# Fitting a minibinder to pyridoxine/pyridoxamine 5'-phosphate oxidase

The surface this binder covers runs from an exposed helix, across strands mixing hydrophobic and polar side chains, to a patch bearing lysine and arginine. It belongs to pyridoxine/pyridoxamine 5'-phosphate oxidase from Cupriavidus metallidurans. The binder has 94 residues, with three helices and an acidic loop after the first. All structures here are computed, so every effect on binding is a prediction rather than a measurement.

Target sequence: MTQLADLRRNYMLSALSETDVAPDPIRQFQSWFDEAMQAKLPEPNAMTLATVGADGQPSARIVLLKGMDADGFTFFTNYESRKGVDLLANPRAALLFHWVQLERQIRVEGIVEKVEDAESDAYYASRPLGSRLGAWASEQSREVAGRDVIEAREADFRNKFGENPPRPPHWGGYRLKPTWIEFWQGRPSRLHDRIAYRQNADGNWQIVRLSP

Starting binder: SIEEQIRALEAREKRLNKGLNKLYNLFMRVKFDDDDDDEYMFSDLEIAPKLAAQGDPEAQAQQKQVAEIEAKLDTLLAQMKQVQARIAELRAML

A model of the two together, with the target as the first chain:
């Protein structure tokens, strides 16, 4: 029996009480992130991003959390992708973290805005050259005749920019500013603990328990 | 007093939380090159170490940086656990 398996089981069987959670939901999120890291979950930062476009159609996909702070949750993407088009038309979005190993979910709702250019520039510059050039090649939304066209375009950008491509205008970061966050702890009884933070008009957070 | 000890530990907990936050933001950007659904591969957790073992210099540099960040995270997480356990012990004495 491994120490890791024991730790994961302990978190899976734990209770979640509204009297024990942090008053700030970002602080509470990080407390659960600490536990996910201690339990060695392989991708605790993988999350579903749900968006809604101008036509009212929901769309969802996996993205990776790349930042968390008092202002919210940051991820990076192609602004011209489906999620980017949706967010331009409707900045409301939801995030879902599903940590099956701990029987936990974190459900976030909020408003998305682009991060500062300096933040996007700094992260872009830190990426491997291949990834930086690939971000330029992904401007294409059109059908291509084959793989050799894609490889030719990447080679063209490599010739144009060398080893220091600037950040493409269509690539950068978004930050979701939460207005509602739910922490969900599964229980063997099926009376699951659901503690939610709802942001008041004054910016303060109200903590409520939800029926399972 | 017990209350003074709790306040001092809570101040240390806040500093540890801030340090962990900075390391998490760095860690997520360094370890996971993939950003979104266009790039995302679950198998990337296994592919990068294999490329480094094959001599890929970018993969080697990335793995070295990841290992350094993970060591710092392990240290801070252990300190956080100790601080939180001590606060719980002291509050039980009130």
């Amino acid at each position: 029996m491994t120490q890791l398996a024991d730790l994961r089981r302990n978190y899976m069987l734990s209770a979640l009480s509204e009297t024990d959670v942090a008053p700030d939901p970002i602080r509470q999120f990080q407390s659960w992130f600490d536990e996910a890291m201690q339990a060695k979950l392989p991708e605790p930062n993988a999350m579903t991003l749900a968006t809604v476009g101008a036509d009212g159609q929901p769309s969802a996909r996996i993205v990776l959390l790349k930042g968390m702070d008092a202002d919210g949750f940051t991820f990076f993407t192609n602004y011209e992708s489906r999620k980017g088009v949706d967010l331009l038309a409707n900045p409301r979005a939801a995030l879902l973290f599903h940590w099956v190993q701990l029987e936990r979910q974190i459900r976030v709702e909020g408003i998305v805005e682009k991060v500062e250019d300096a933040e996007s520039d700094a992260y872009y510059a830190s990426r491997p050259l291949g990834s930086r050039l690939g971000a330029w090649a992904s401007e294409q939304s059109r059908e291509v005749a084959g793989r050799d066209v894609i490889e030719a375009r990447e080679a063209d950008f490599r010739n144009k920019f060398g080893e220091n491509p600037p950040r493409p205008p269509h690539w950068g970061g978004y930050r979701l500013k939460p207005t509602w966050i739910e922490f969900w702890q599964g229980r063997p009884s099926r009376l699951h603990d659901r503690i939610a933070y709802r942001q008041n008009a004054d910016g303060n957070w109200q903590i409520v328990r939800l029926s399972p | 007093s017990i209350e003074e000890q709790i306040r001092a530990l809570e101040a240390r907990e806040k500093r540890l939380n801030k340090g962990l936050n900075k390391l998490y933001n760095l860690f997520m950007r360094v370890k996971f090159d993939d950003d979104d659904d266009d790039e995302y591969m679950f198998s990337d957790l296994e592919i990068a170490p294999k490329l480094a073992a094959q001599g890929d210099p970018e993969a080697q540099a990335q793995q070295k940086q990841v290992a350094e960040i993970e060591a710092k995270l392990d240290t801070l997480l252990a300190q956080m656990k100790q601080v939180q356990a001590r606060i719980a012990e002291l509050r039980a004495m009130l």

Each round applies its changes to the running best, initially the starting binder.

## The first helix and the adjoining loop

What is the binding verdict on Asn17Tyr+Leu20His? Unfavorable: predicted binding is far weaker. In the binder's first helix, Tyr17 still rests against target Arg27 but gives up the hydrogen bonds from position 17 to target Gln30. His20 bonds to that glutamine, while binder Asn21 stops doing so. Disturbing this polar network may be the cost, though neither change is tested alone.

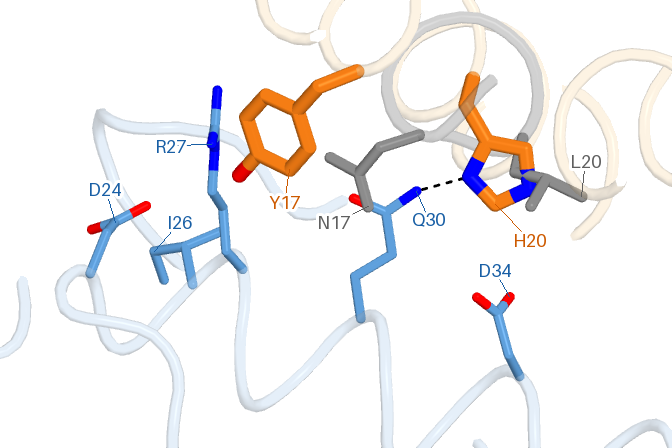
Asn17Tyr+Leu20His near target Arg27, Gln30 and Asp34, with old side chains gray, new ones orange and target residues blue. Dashes in these pictures mark polar contacts in a single prediction; the text follows the consensus of the predictions, so the two can differ.

What does Asn21Tyr+Asp34Leu mean for binding? Greatly reduced binding is predicted. Tyr21 keeps a hydrogen bond to target Gln30 but loses the one to the backbone of target Met68. In the loop, Leu34 touches target Glu43, where the aspartate's backbone bonded to target Lys66. The whole binder shifts, perhaps to accommodate the ring, and its Asn17 leaves target Arg27 and Gln30.

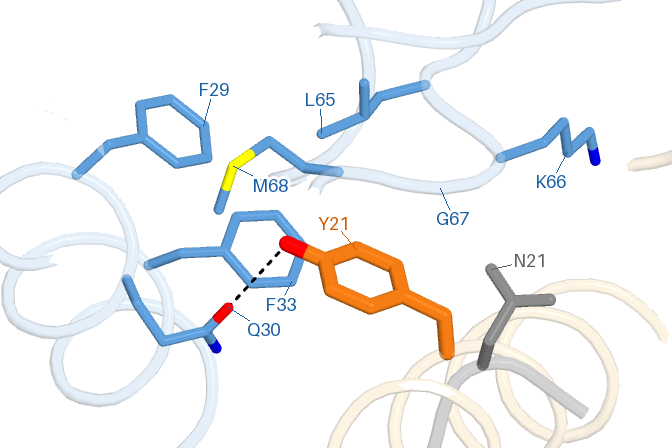
Asn21Tyr near target Gln30, Gly67 and Met68, with the old binder laid onto the new pose.

Would Lys14Glu+Asn21Met be a step backward? No, the prediction is more like standing still. Glu14 forms a salt bridge with target Arg27, where lysine had no stable partner. Met21 replaces hydrogen bonds with packing against target Gln30 and Met68, and binder Asn17 loses some contacts. Gains and losses may cancel, and the starting binder stays.

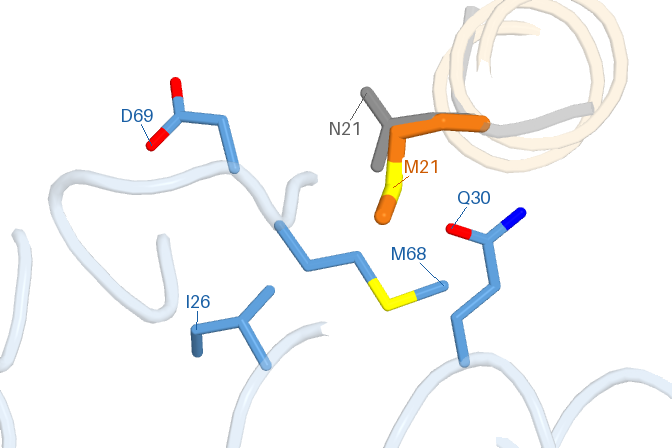
Asn21Met beside target Ile26, Gln30, Met68 and Asp69.

Does Lys14Glu+Asn21Met+Asp34Phe help or harm? It helps predicted binding slightly, and all three changes enter the running best. Glu14 and Met21 behave as before, while Phe34 trades a backbone hydrogen bond to target Lys66 for packing against target Pro128. Only Asp34Phe separates this round from the previous one, so the small gain plausibly comes from an aromatic ring meeting proline's nonpolar face.

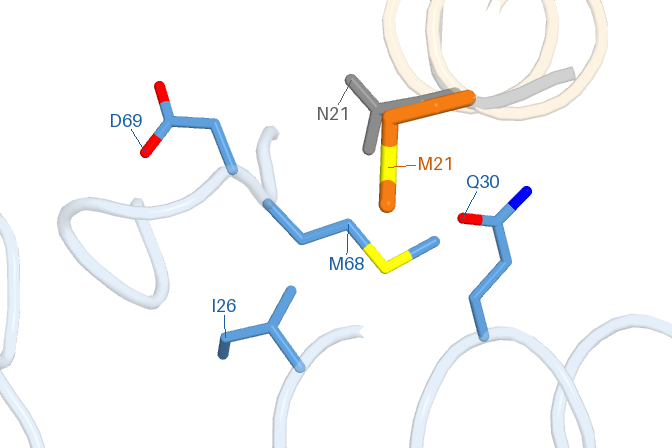
Asn21Met in this combination, with target Gln30 and Met68 nearby.

## Along the helical faces

Does Asn17Ser+Asn25Ile+Phe42Thr strengthen binding? No, modelled binding stays about the same, and the changes are dropped. Ser17 adds a hydrogen bond to target Gln30, while Ile25 cannot make asparagine's bond to the backbone of target Met68. On the second helix, Thr42 exchanges packing against target Ile62 for a hydrogen bond to target Glu43. These trades seem to balance.

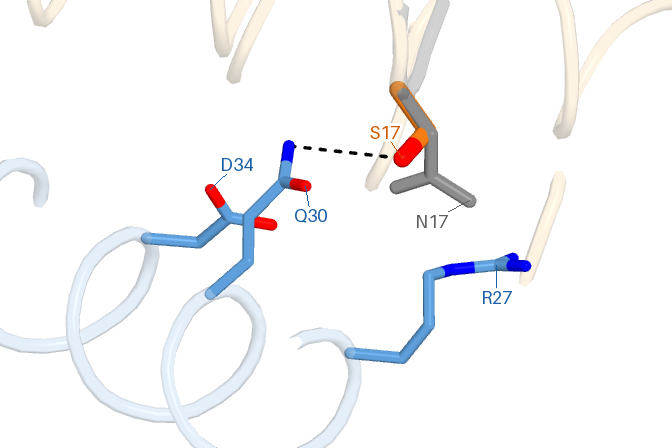
Asn17Ser beside target Arg27, Gln30 and Asp34.

Is Lys18Asp+Leu73Ile a stronger binder than the running best? No, it is computed to be equivalent and is not kept. Asp18 gains a salt bridge to target Arg27, and Ile73 on the third helix settles against target Met37, which leucine only grazed. Meanwhile binder Arg29 loses its hydrogen bond to target Lys66 and its contact with target Phe76, a reminder to look beyond the changed residues.

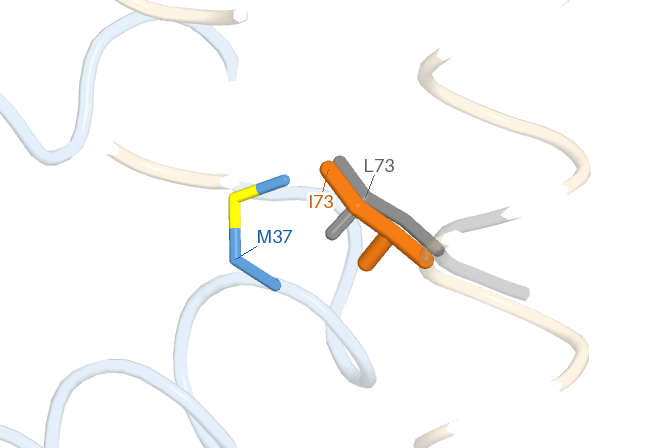
Leu73Ile next to target Met37.

What is the verdict on Met21Tyr+Met28Val+Asp38Thr? Unfavorable: much weaker binding is expected. Met28 lies across target Asn45 and Leu65 through Met68, whereas the shorter valine misses target Gly67 and Met68. In the loop, Thr38 loses aspartate's salt bridge to target Lys83. Tyr21 gains hydrogen bonds to the target backbone, yet again belongs to a poor variant. Any of the three could contribute.

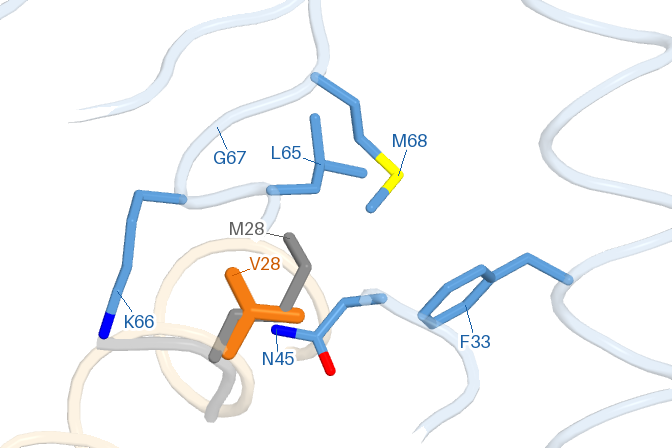
Met28Val among target Asn45, Leu65, Lys66, Gly67 and Met68.

## Around the loop and its flanks

How would you sum up the effect of Phe32Leu+Phe34Met+Leu73Tyr? Predicted binding is sharply reduced. At the end of the first helix, Leu32 leaves target Leu64 for Pro44 and Asn45, and binder Met34 loses the contact with target Pro128. Tyr73 reaches target Met37 and hydrogen-bonds to target Asp34. Removing both phenylalanines may cost too much nonpolar packing, although the bulkier residue at 73 could also matter.

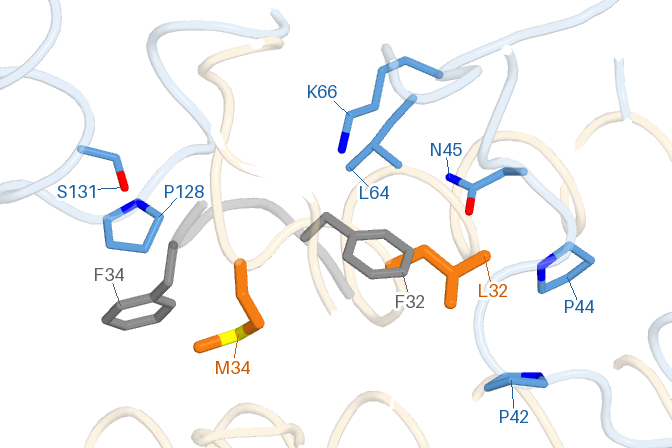
Phe32Leu+Phe34Met near target Pro44, Asn45, Leu64 and Pro128.

Would Phe27Trp+Asp33Ala be a step backward? No, it is a predicted step forward and becomes the running best. On the first helix, Trp27 keeps phenylalanine's contact with target Met37 and extends to target Pro44. In the loop, Ala33 only brushes the surface, losing backbone hydrogen bonds to target Arg127 and Ser131. The broader ring may help, as may thinning the loop's crowded negative charge; this round cannot separate them.

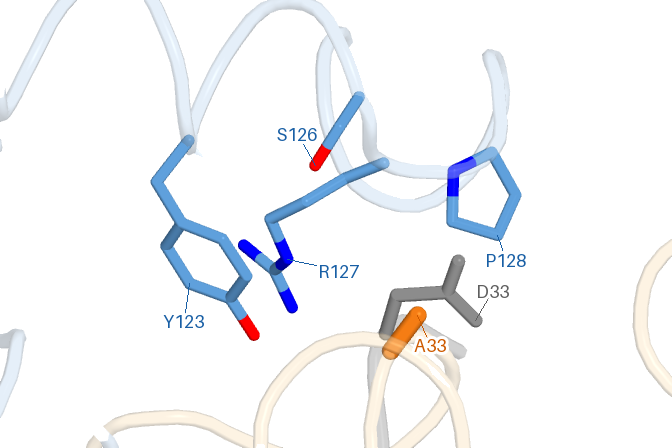
Asp33Ala near target Tyr123, Arg127 and Pro128.

Plainly put, does Asn17Glu+Asp37Tyr+Leu77His help or harm? It harms predicted binding. Glu17 gains a salt bridge to target Arg27, and His77 on the third helix turns packing against target Asp34 into a hydrogen bond. However, Tyr37 abandons the loop's salt bridge to target Arg127 and lies along target Ile62 through Leu64, while binder Tyr40 loses hold of target Glu43. Those loop losses are a plausible cause.

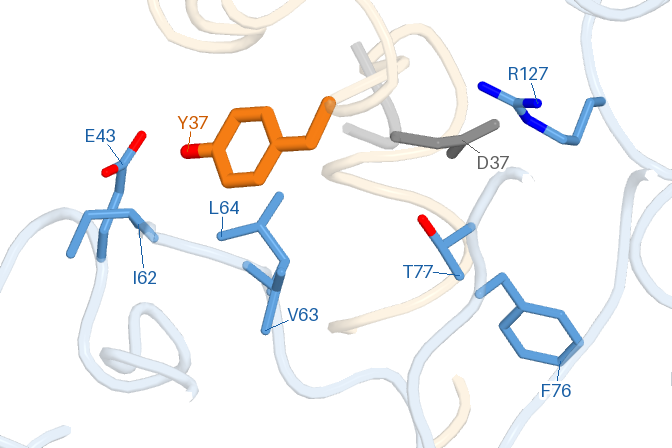
Asp37Tyr with target Ile62, Val63, Leu64 and Arg127.

## Charges and packing on the helices

Does Lys18Asp+Lys50Glu+Gln84Glu strengthen binding? No, computed binding hardly moves, so the running best stands. Asp18 again pairs with target Arg27, while positions 50 and 84, on the second and third helices, make no lasting target contact before or after. Binder Glu14 already engages that arginine, so another acid may add little.

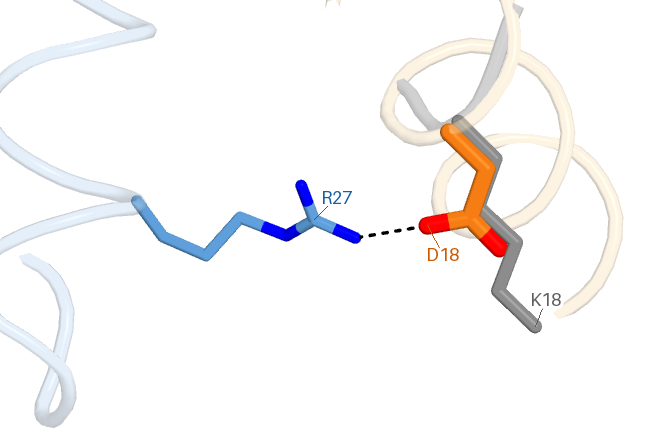
Lys18Asp beside target Arg27.

Is Asn17Glu+Met28Tyr stronger than the running best? No, it is predicted to be equivalent and is set aside. Glu17 forms a salt bridge with target Arg27 as binder Glu14 loses its own. Tyr28 covers most of methionine's patch, gaining target Phe33 and losing target Met68. Set beside the valine variant, this suggests that reach matters at position 28.

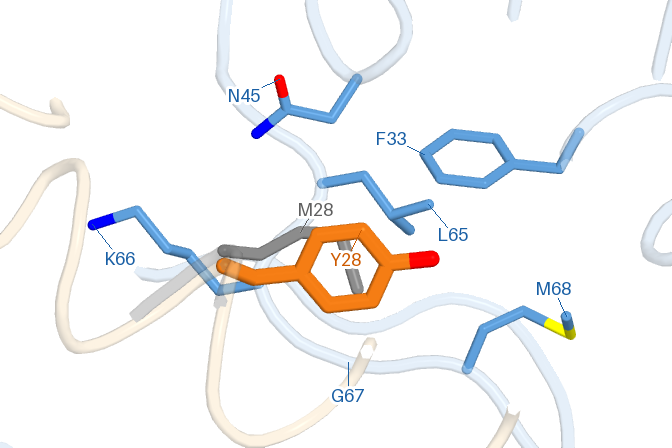
Met28Tyr among target Phe33, Asn45, Leu65 and Lys66.

## The third helix and the loop's surroundings

What is the binding verdict on Glu58Phe+Leu77Val? Unfavorable: modelled binding weakens. On the third helix, Phe58 still touches target Pro128 but cannot supply glutamate's hydrogen bond to the backbone of target Leu129. Val77 keeps contact with target Gln38 but falls short of target Asp34. Either loss could matter, and binder Tyr40 also loses its hydrogen bond to target Glu43.

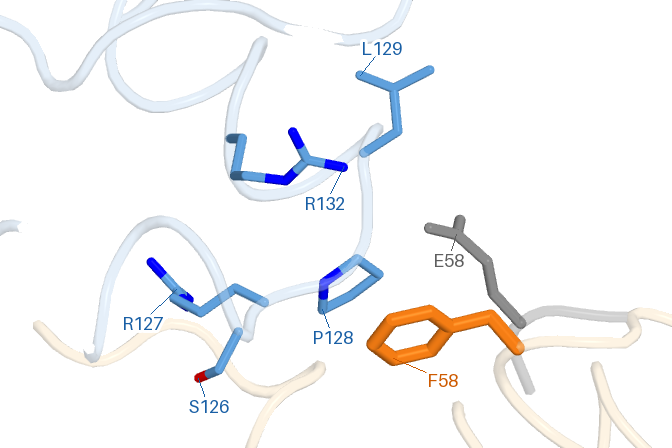
Glu58Phe near target Arg127, Pro128 and Leu129.

What is the consequence of Arg29Thr+Phe34Met? Slightly reduced binding is expected. From the first helix, Arg29 reaches target Lys66, Phe76 and Tyr123 and forms a salt bridge with target Glu119; the short threonine retains only the tyrosine contact. Met34 this time preserves packing against target Pro128, while binder Tyr40 and Phe42 leave target Glu43. The contacts do not explain why the penalty is so small.

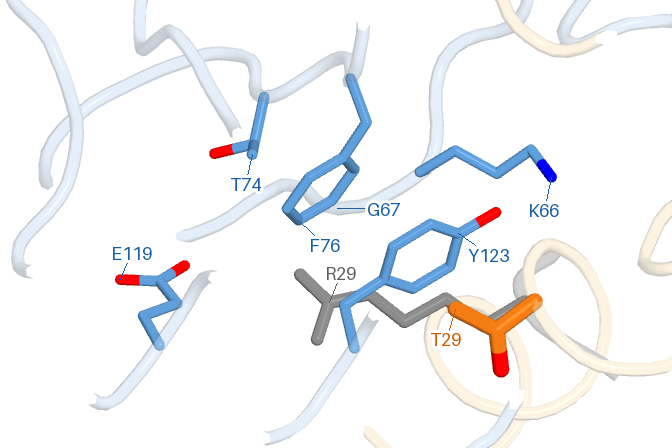
Arg29Thr among target Lys66, Phe76, Glu119 and Tyr123.

Would Asp35Ala+Leu73Ile be a step backward? No, predicted binding improves, and both changes are kept. Ala35 largely withdraws from target Leu64 and Arg127, while binder Asp37 gains a hydrogen bond to target Tyr123. Ile73 again meets target Met37 more closely than leucine does. Its earlier pairing gave no gain, which hints that removing another loop charge helps, but the backgrounds differ and neither change is isolated.

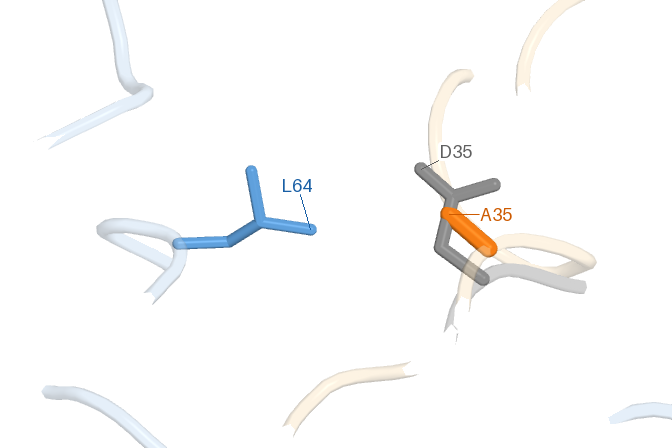
Asp35Ala beside target Leu64.

## The whole interface

The best design overall carries Lys14Glu+Asn21Met+Phe27Trp+Asp33Ala+Asp34Phe+Asp35Ala+Leu73Ile and is predicted to bind far better than the start.

Final binder: SIEEQIRALEAREERLNKGLMKLYNLWMRVKFAFADDDEYMFSDLEIAPKLAAQGDPEAQAQQKQVAEIEAKIDTLLAQMKQVQARIAELRAML

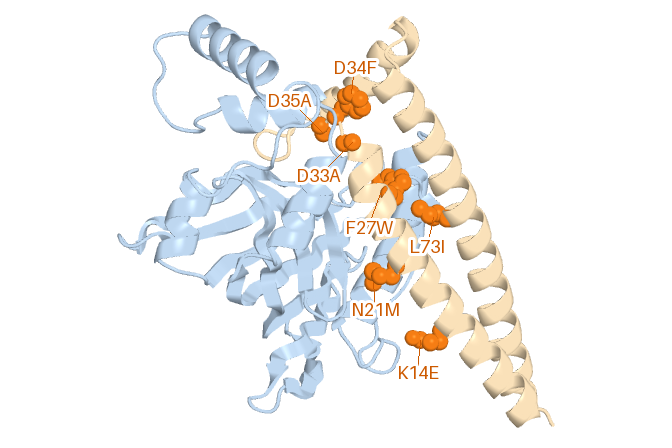
The final complex, with the target pale blue, the binder pale orange and side chains that differ from the start as orange spheres.

The predictions favor a first helix with long or aromatic side chains. Binder Met21, Tyr24, Trp27, Met28 and Phe32 cover the patch around target Met37, Pro44, Leu64 and Met68, and tyrosine appears acceptable at 28. Polar residues flank them: Asn17 by target Gln30, Arg29 by target Lys66, and an acid by target Arg27, where extra acids bring no evident gain.

In the loop, they favor selective charge: alanine at 33 and 35, phenylalanine at 34 against target Pro128, and aspartates at 37 and 38 for target Lys66, Arg127 and Lys83. Binder Tyr40 is best left bonded to target Glu43, a link missing from several weaker variants. On the third helix, the favored design uses Glu58 to bond to the target backbone and Ile73 and Leu77 to pack against the target helix.

The predictions argue against tyrosine at binder position 21, short side chains at 28, 29 or 77, loss of the rings at 32 and 34, removal of the acids at 37, 38 or 58, and bulky rings at 17 and 20 together. Each warning comes from combined changes, so it is firmer for the combination than for any single residue.